The surface covered by this binder lay on a LysR family transcriptional regulator from Lactobacillus. It was mostly helical, with one adjoining loop, and mixed exposed hydrophobic side chains with charged ones. The binder was a 113-residue nanobody (VHH).

Target sequence, possibly a single domain of the protein: MNFKQLNYFLVVAEEGQITSAAKRLFVGQPALSYQLKQLEEELGAKLFIRQPYGIELTEAGKKLRDYAGQILTLAKNVQTEITELDRGDSFCGHDRHGRRGSGQSQRDRDQ

Starting nanobody sequence: QVQLQESGGGLVQPGGSLRLSCAASGTNVGSTPMGWYRQAPGKERELVASIYYFDFTGYAESVEGRFTISRDNVKNTLYLQMNSLKPEDTAMYYCRDWRSGSWGQGTQVTVSS

Both chains are numbered sequentially, without an antibody numbering scheme. All structures and mutational effects came from computation, and none from experiment.

At the start, the nanobody's CDR2 loop ran across target residues F3, K4, N7, L10, R24, L25, F26, L72, A75, K76 and Q79. Framework residues L47 and A60 rested against the target's F26, while R96 and W98 of CDR3 lay beside its R24. Each round tested a variant of the current lead, the best design up to that point.

In round 1, upon the CDR2 mutation Y59M, the complex was predicted to form about as readily. Tyrosine and methionine alike only grazed target F26. The binder's Y52 gained contact with target N7 and lost its hydrogen bond to the L25 backbone, with no evident net effect. The mutation was not kept.

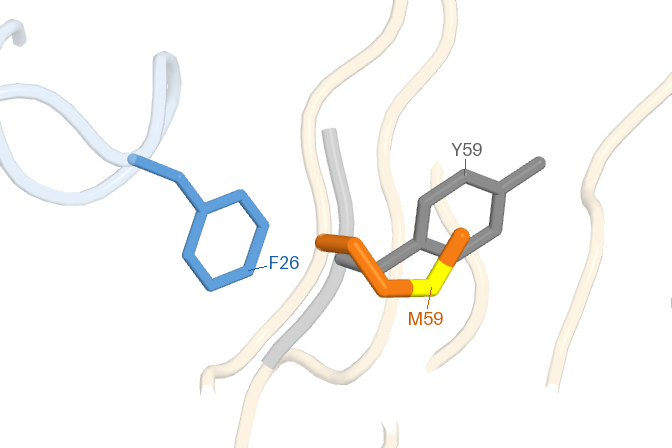
Y59M beside target F26, with the old side chain in gray, the new one in orange and target residues in blue. Only one of the repeated predictions is pictured each time, with dashes for its possible hydrogen bonds; some don't hold up in repeat predictions, and the text doesn't count them.

Round 2 compared the current lead with its Y59L variant, and neither emerged as the better predicted binder. The branched leucine made the same glancing contact with target F26, and the binder's Y52 traded contacts as before. Tyrosine stayed.

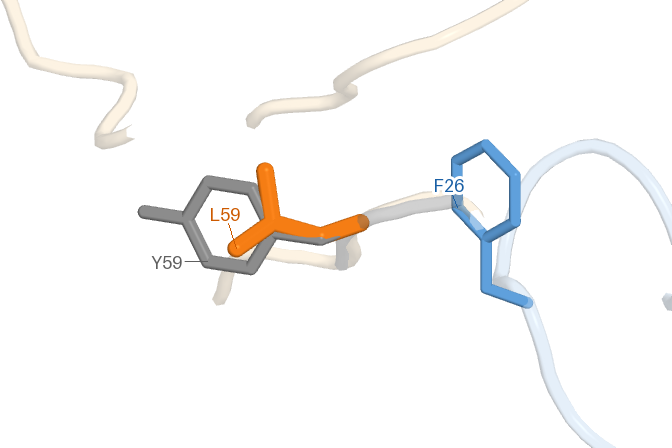
Y59L beside target F26.

In round 3, Y59F was predicted to leave binding essentially unchanged. Removing the hydroxyl preserved the faint contact with target F26 and altered no others, suggesting that position 59 lay too near the rim to matter much. The starting design remained the current lead.

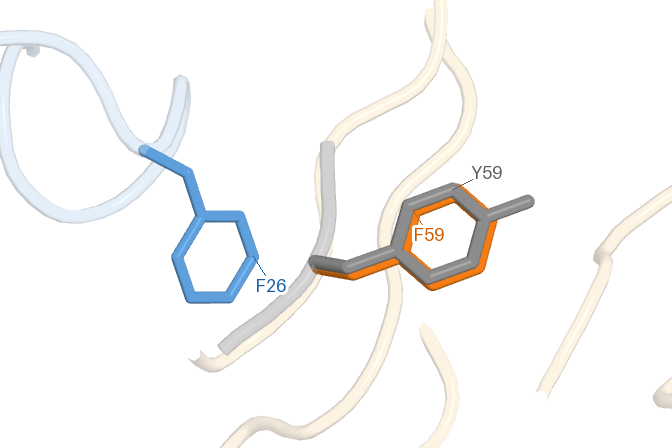
Y59F beside target F26.

In round 4, the CDR2 mutation Y52M seemed to enhance predicted affinity greatly. Tyrosine had lain against target R24 and L25 and hydrogen-bonded to their backbone, and methionine kept only the packing. In the binder, Y53 shifted its packing from target N7 to V11, F54 exchanged Q79 for L72, and F56 reached N7. The slimmer, flexible side chain may have let the loop settle against hydrophobic surface, outweighing the lost hydrogen bonds. This variant became the current lead.

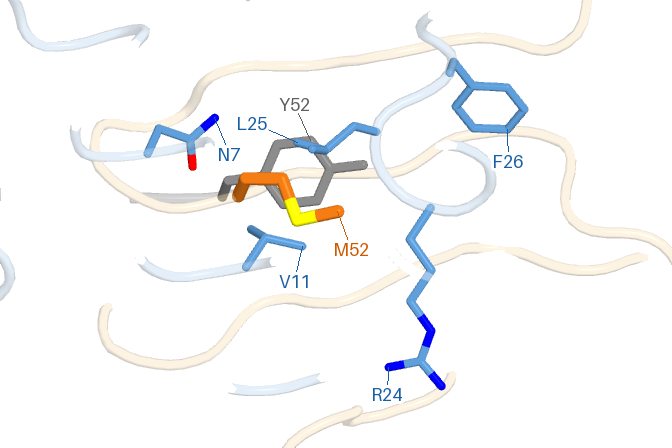
Y52M among target N7, V11, R24, L25 and F26.

In round 5, upon Y53P in CDR2, the complex was predicted to form far less readily. In the current lead, Y53 lay against target L10, V11, E14 and L72, hydrogen-bonding to E14 and, through its backbone, to N7. The variant could not be placed reliably. Proline lacks an amide hydrogen and restricts the backbone, which plausibly disrupted this arrangement. It was discarded.

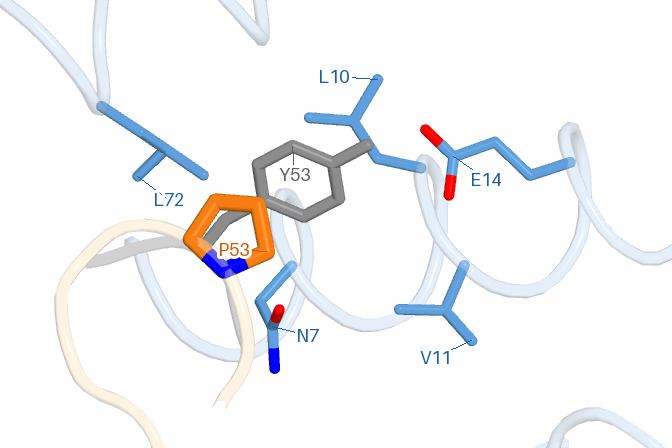
Y53P overlaid on the earlier pose, with target N7, L10, V11, E14 and L72.

Round 6 set Y53R against the current lead, and the better predicted binder was the lead. Arginine formed a salt bridge with target E14 but gave up the ring's packing and the backbone bond to N7. The binder's F54 lost target F3 and A75 while gaining T73, and its L47 lost R24. A charge pair apparently could not replace a well-seated ring.

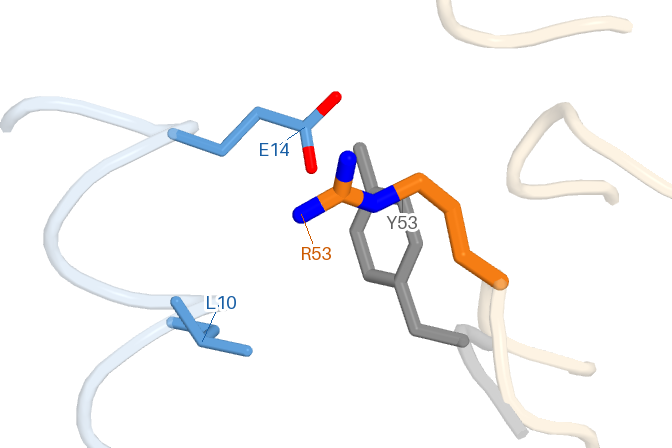
Y53R near target L10 and E14, with the old binder overlaid on the new pose.

In round 7, F54V and D55Y in CDR2, with W98S in CDR3, were predicted to make a much poorer binder. F54 had covered target F3, L72, A75 and K76, D55 had formed a salt bridge with K76, and W98 had leaned on R24. No dependable pose emerged for the variant, which was dropped. Losing both aromatic packing and a charge pair could explain this, but the individual effects were not separable.

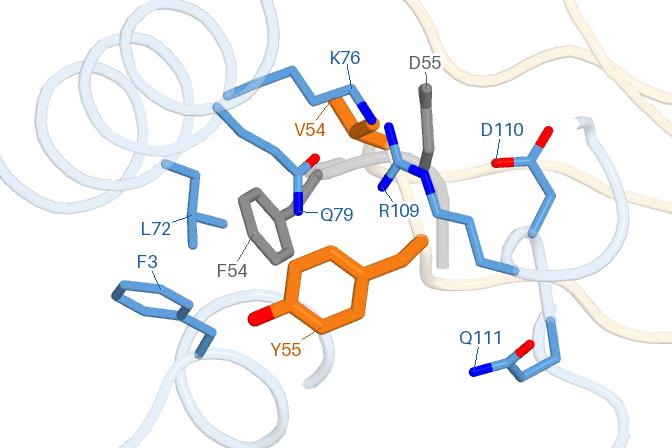
F54V and D55Y overlaid on the earlier pose, near target F3, L72, K76 and Q79.

In round 8, F54W seemed to diminish modelled affinity. Tryptophan retained target F3, A75 and K76 but exchanged L72 for Q79. The binder's Y53 regained packing with target N7, while D55 lost its packing with K76. The larger ring may have crowded its neighbour, and phenylalanine was retained.

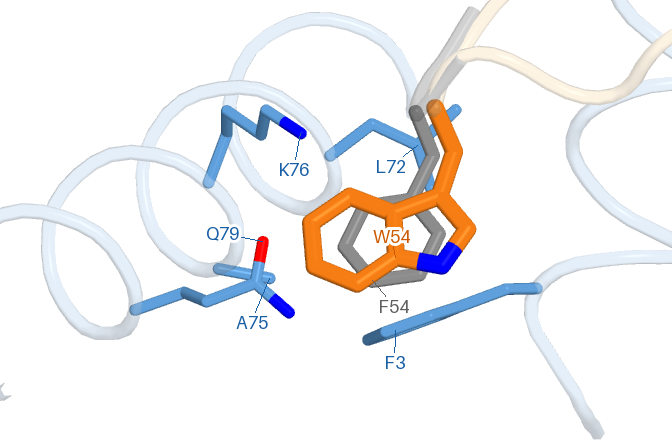
F54W among target F3, L72, A75, K76 and Q79.

In round 9, upon the CDR2 mutations Y53Q, D55Y and T57R, the complex was expected to form far less readily. The variant had no trustworthy pose and was set aside. T57 had made no steady target contact, but the other mutations removed the ring beside target L10 and L72 and the acid paired with K76. D55Y also featured in round 7, although it was never tested alone.

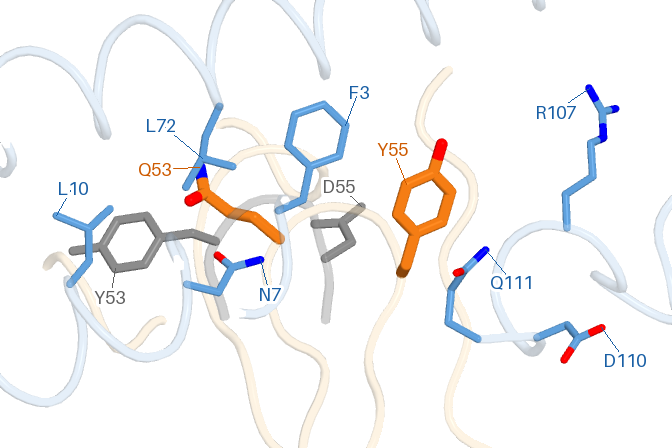
Y53Q and D55Y near target F3, N7, L10 and L72.

Round 10 tested S50N in CDR2, and the better predicted binder was the current lead, by a wide margin. Like serine, asparagine hydrogen-bonded to the target's R24 backbone and touched F26. The only loss was the contact between the binder's M52 and R24. The extra bulk may have displaced that neighbour, but the contacts did not explain so large a penalty.

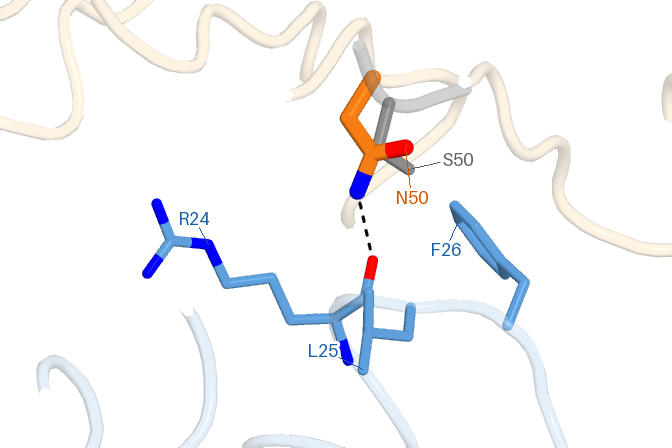
S50N beside target R24, L25 and F26.

In round 11, the CDR3 mutation W98F was predicted to give a much better binder. Both rings rested against target R24, whose flat, charged group suits an aromatic partner. The binder's R99 gained a salt bridge with target E14, while F54 lost L72. The smaller ring perhaps let CDR3 sit more comfortably. The mutation joined Y52M in the current lead.

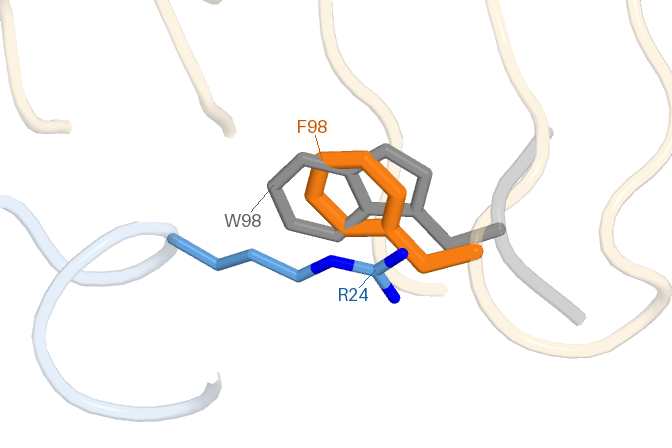
W98F against target R24.

In round 12, Y53H and Y59A in CDR2, with R96L in CDR3, seemed to enhance predicted affinity. Histidine kept the hydrogen bonds to target N7 and E14 and the packing with L10 and L72, though not with V11 or E14. Alanine, like tyrosine, merely brushed F26. Leucine made slight contact with target R24, where arginine had placed like charges close together. Relief of that repulsion was a plausible benefit, but no mutation could be credited alone. All three were carried forward.

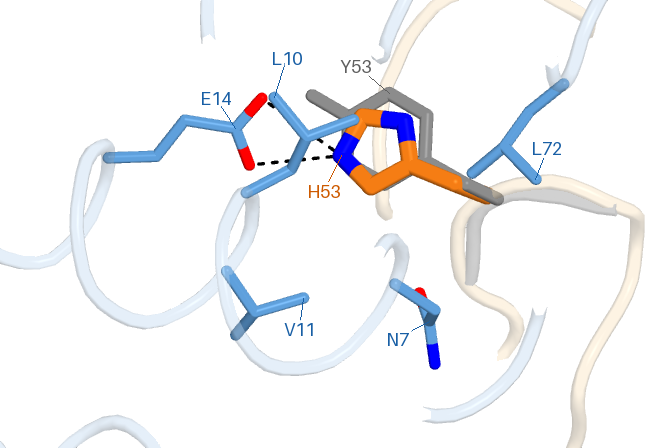
Y53H among target N7, L10, V11, E14 and L72.

In round 13, upon A59N, the complex was predicted to form about as readily. The polar asparagine skimmed target F26 just as alanine had, consistent with a tolerant position at the rim. Alanine stayed.

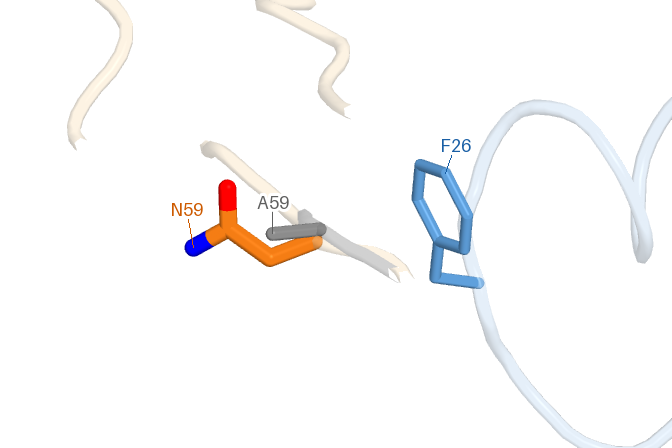
A59N beside target F26.

Round 14 compared S50W with the current lead, and the lead was by far the better predicted binder. Serine had fitted against target F26 while bonding to the R24 backbone, whereas the variant found no convincing placement. There was probably no room for an indole ring.

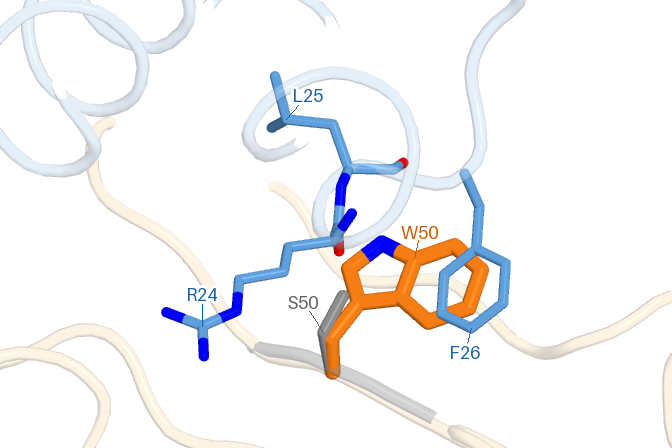
S50W overlaid on the earlier pose, with target R24, L25 and F26.

In round 15, F54R and F56Y in CDR2, with L96M in CDR3, were predicted to leave a much poorer binder. Arginine kept target F3 and A75 but exchanged K76 for L72. Tyrosine kept F3, K4 and N7, reached R109, and hydrogen-bonded to the K4 and R109 backbones. Methionine, like leucine, hardly met R24. The binder's G30 gained a backbone hydrogen bond to target K76, but its R71 came close to that like charge, and A60 lost F26. Positive charge near K76 may have outweighed the new bonds, though no single cause was isolated. The variant was dropped.

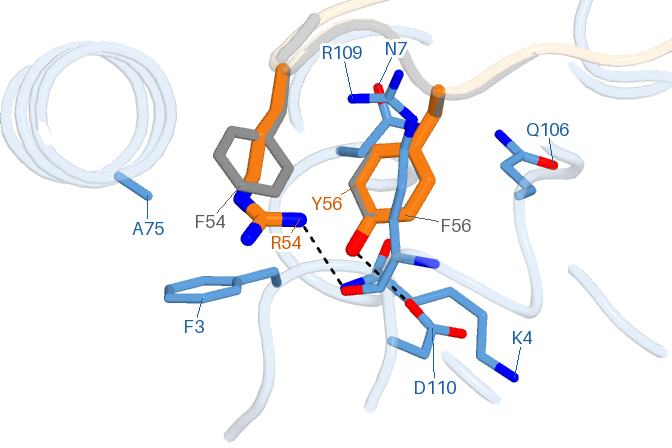
F54R and F56Y near target F3, K4, N7, A75 and R109, with the old binder overlaid on the new pose.

In round 16, S50G seemed to diminish computed affinity. Glycine lost the hydrogen bond to the target's R24 backbone and most of the contact with F26, which the binder's A60 also left. Serine stayed, apparently small enough to fit where asparagine and tryptophan did not, yet able to bond where glycine could not.

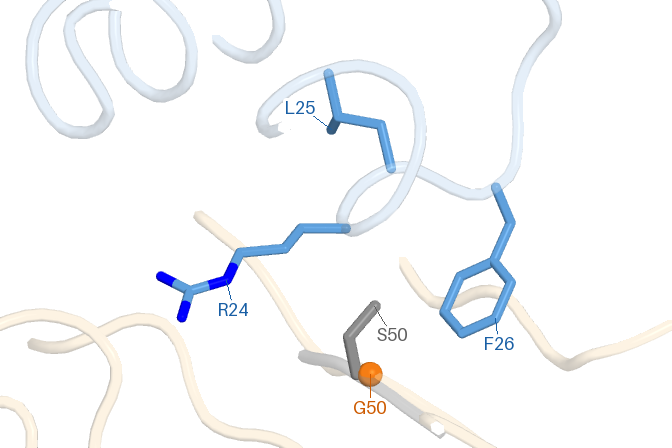
S50G beside target R24, L25 and F26.

In round 17, upon F54W, now in the updated lead, the complex was predicted to form less readily. Tryptophan added target Q79 to F3, A75 and K76, and the binder's H53 gained packing with N7. However, D55 again lost its packing with K76, supporting the inference of crowding from round 8. The mutation was not kept.

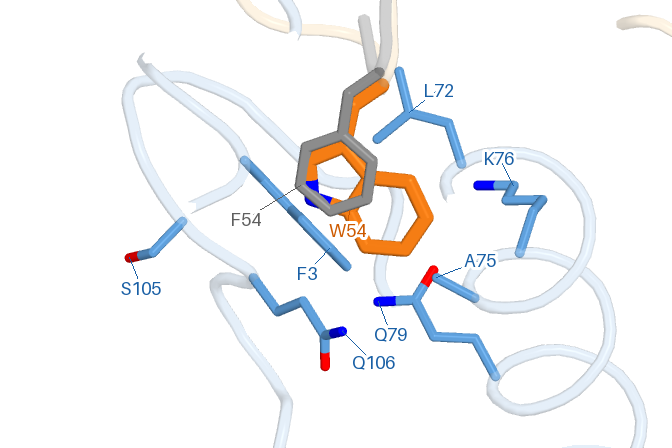
F54W among target F3, L72, A75, K76 and Q79.

The best design overall was therefore that of round 12, carrying Y52M, Y53H, Y59A, R96L and W98F. It was predicted to bind far better than the starting nanobody, through a confidently modelled interface.

Final nanobody sequence: QVQLQESGGGLVQPGGSLRLSCAASGTNVGSTPMGWYRQAPGKERELVASIMHFDFTGAAESVEGRFTISRDNVKNTLYLQMNSLKPEDTAMYYCLDFRSGSWGQGTQVTVSS

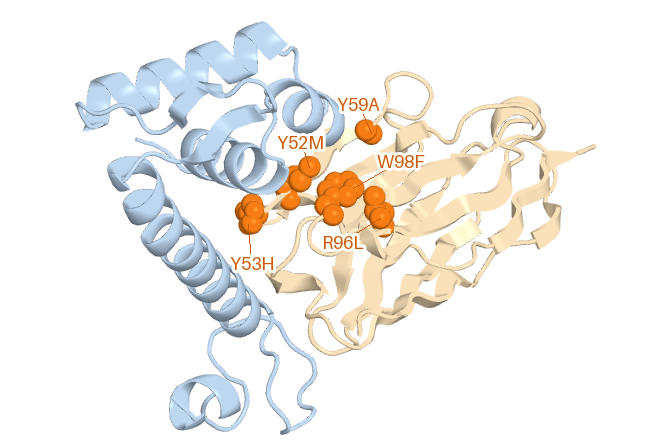
The final complex, with the target in pale blue, the binder in pale orange and side chains that differ from the start as orange spheres.

The predictions favored an interface carried mainly by CDR2, with moderately sized side chains. Around target R24, L25 and F26, they preferred a small hydrogen-bonding serine at binder position 50, a flexible methionine at 52 that also reached V11, and phenylalanine over tryptophan at 98, supported by framework L47 and A60. Position 53 suited a ring, tyrosine or histidine, that could cover target L10 and L72 and hydrogen-bond to E14 while its backbone engaged N7. Phenylalanine at 54 suited target F3, A75 and K76. The final design also kept D55 paired with K76 and F56 against F3, K4 and N7, although neither was varied alone. Position 59 accepted varied side chains.

The predictions disfavored enlarging or removing the side chain at 50, proline or arginine at 53, and tryptophan at 54. More tentatively, since the evidence came from combined mutations, they argued against losing the acid at 55 or placing positive charge beside target R24 and K76.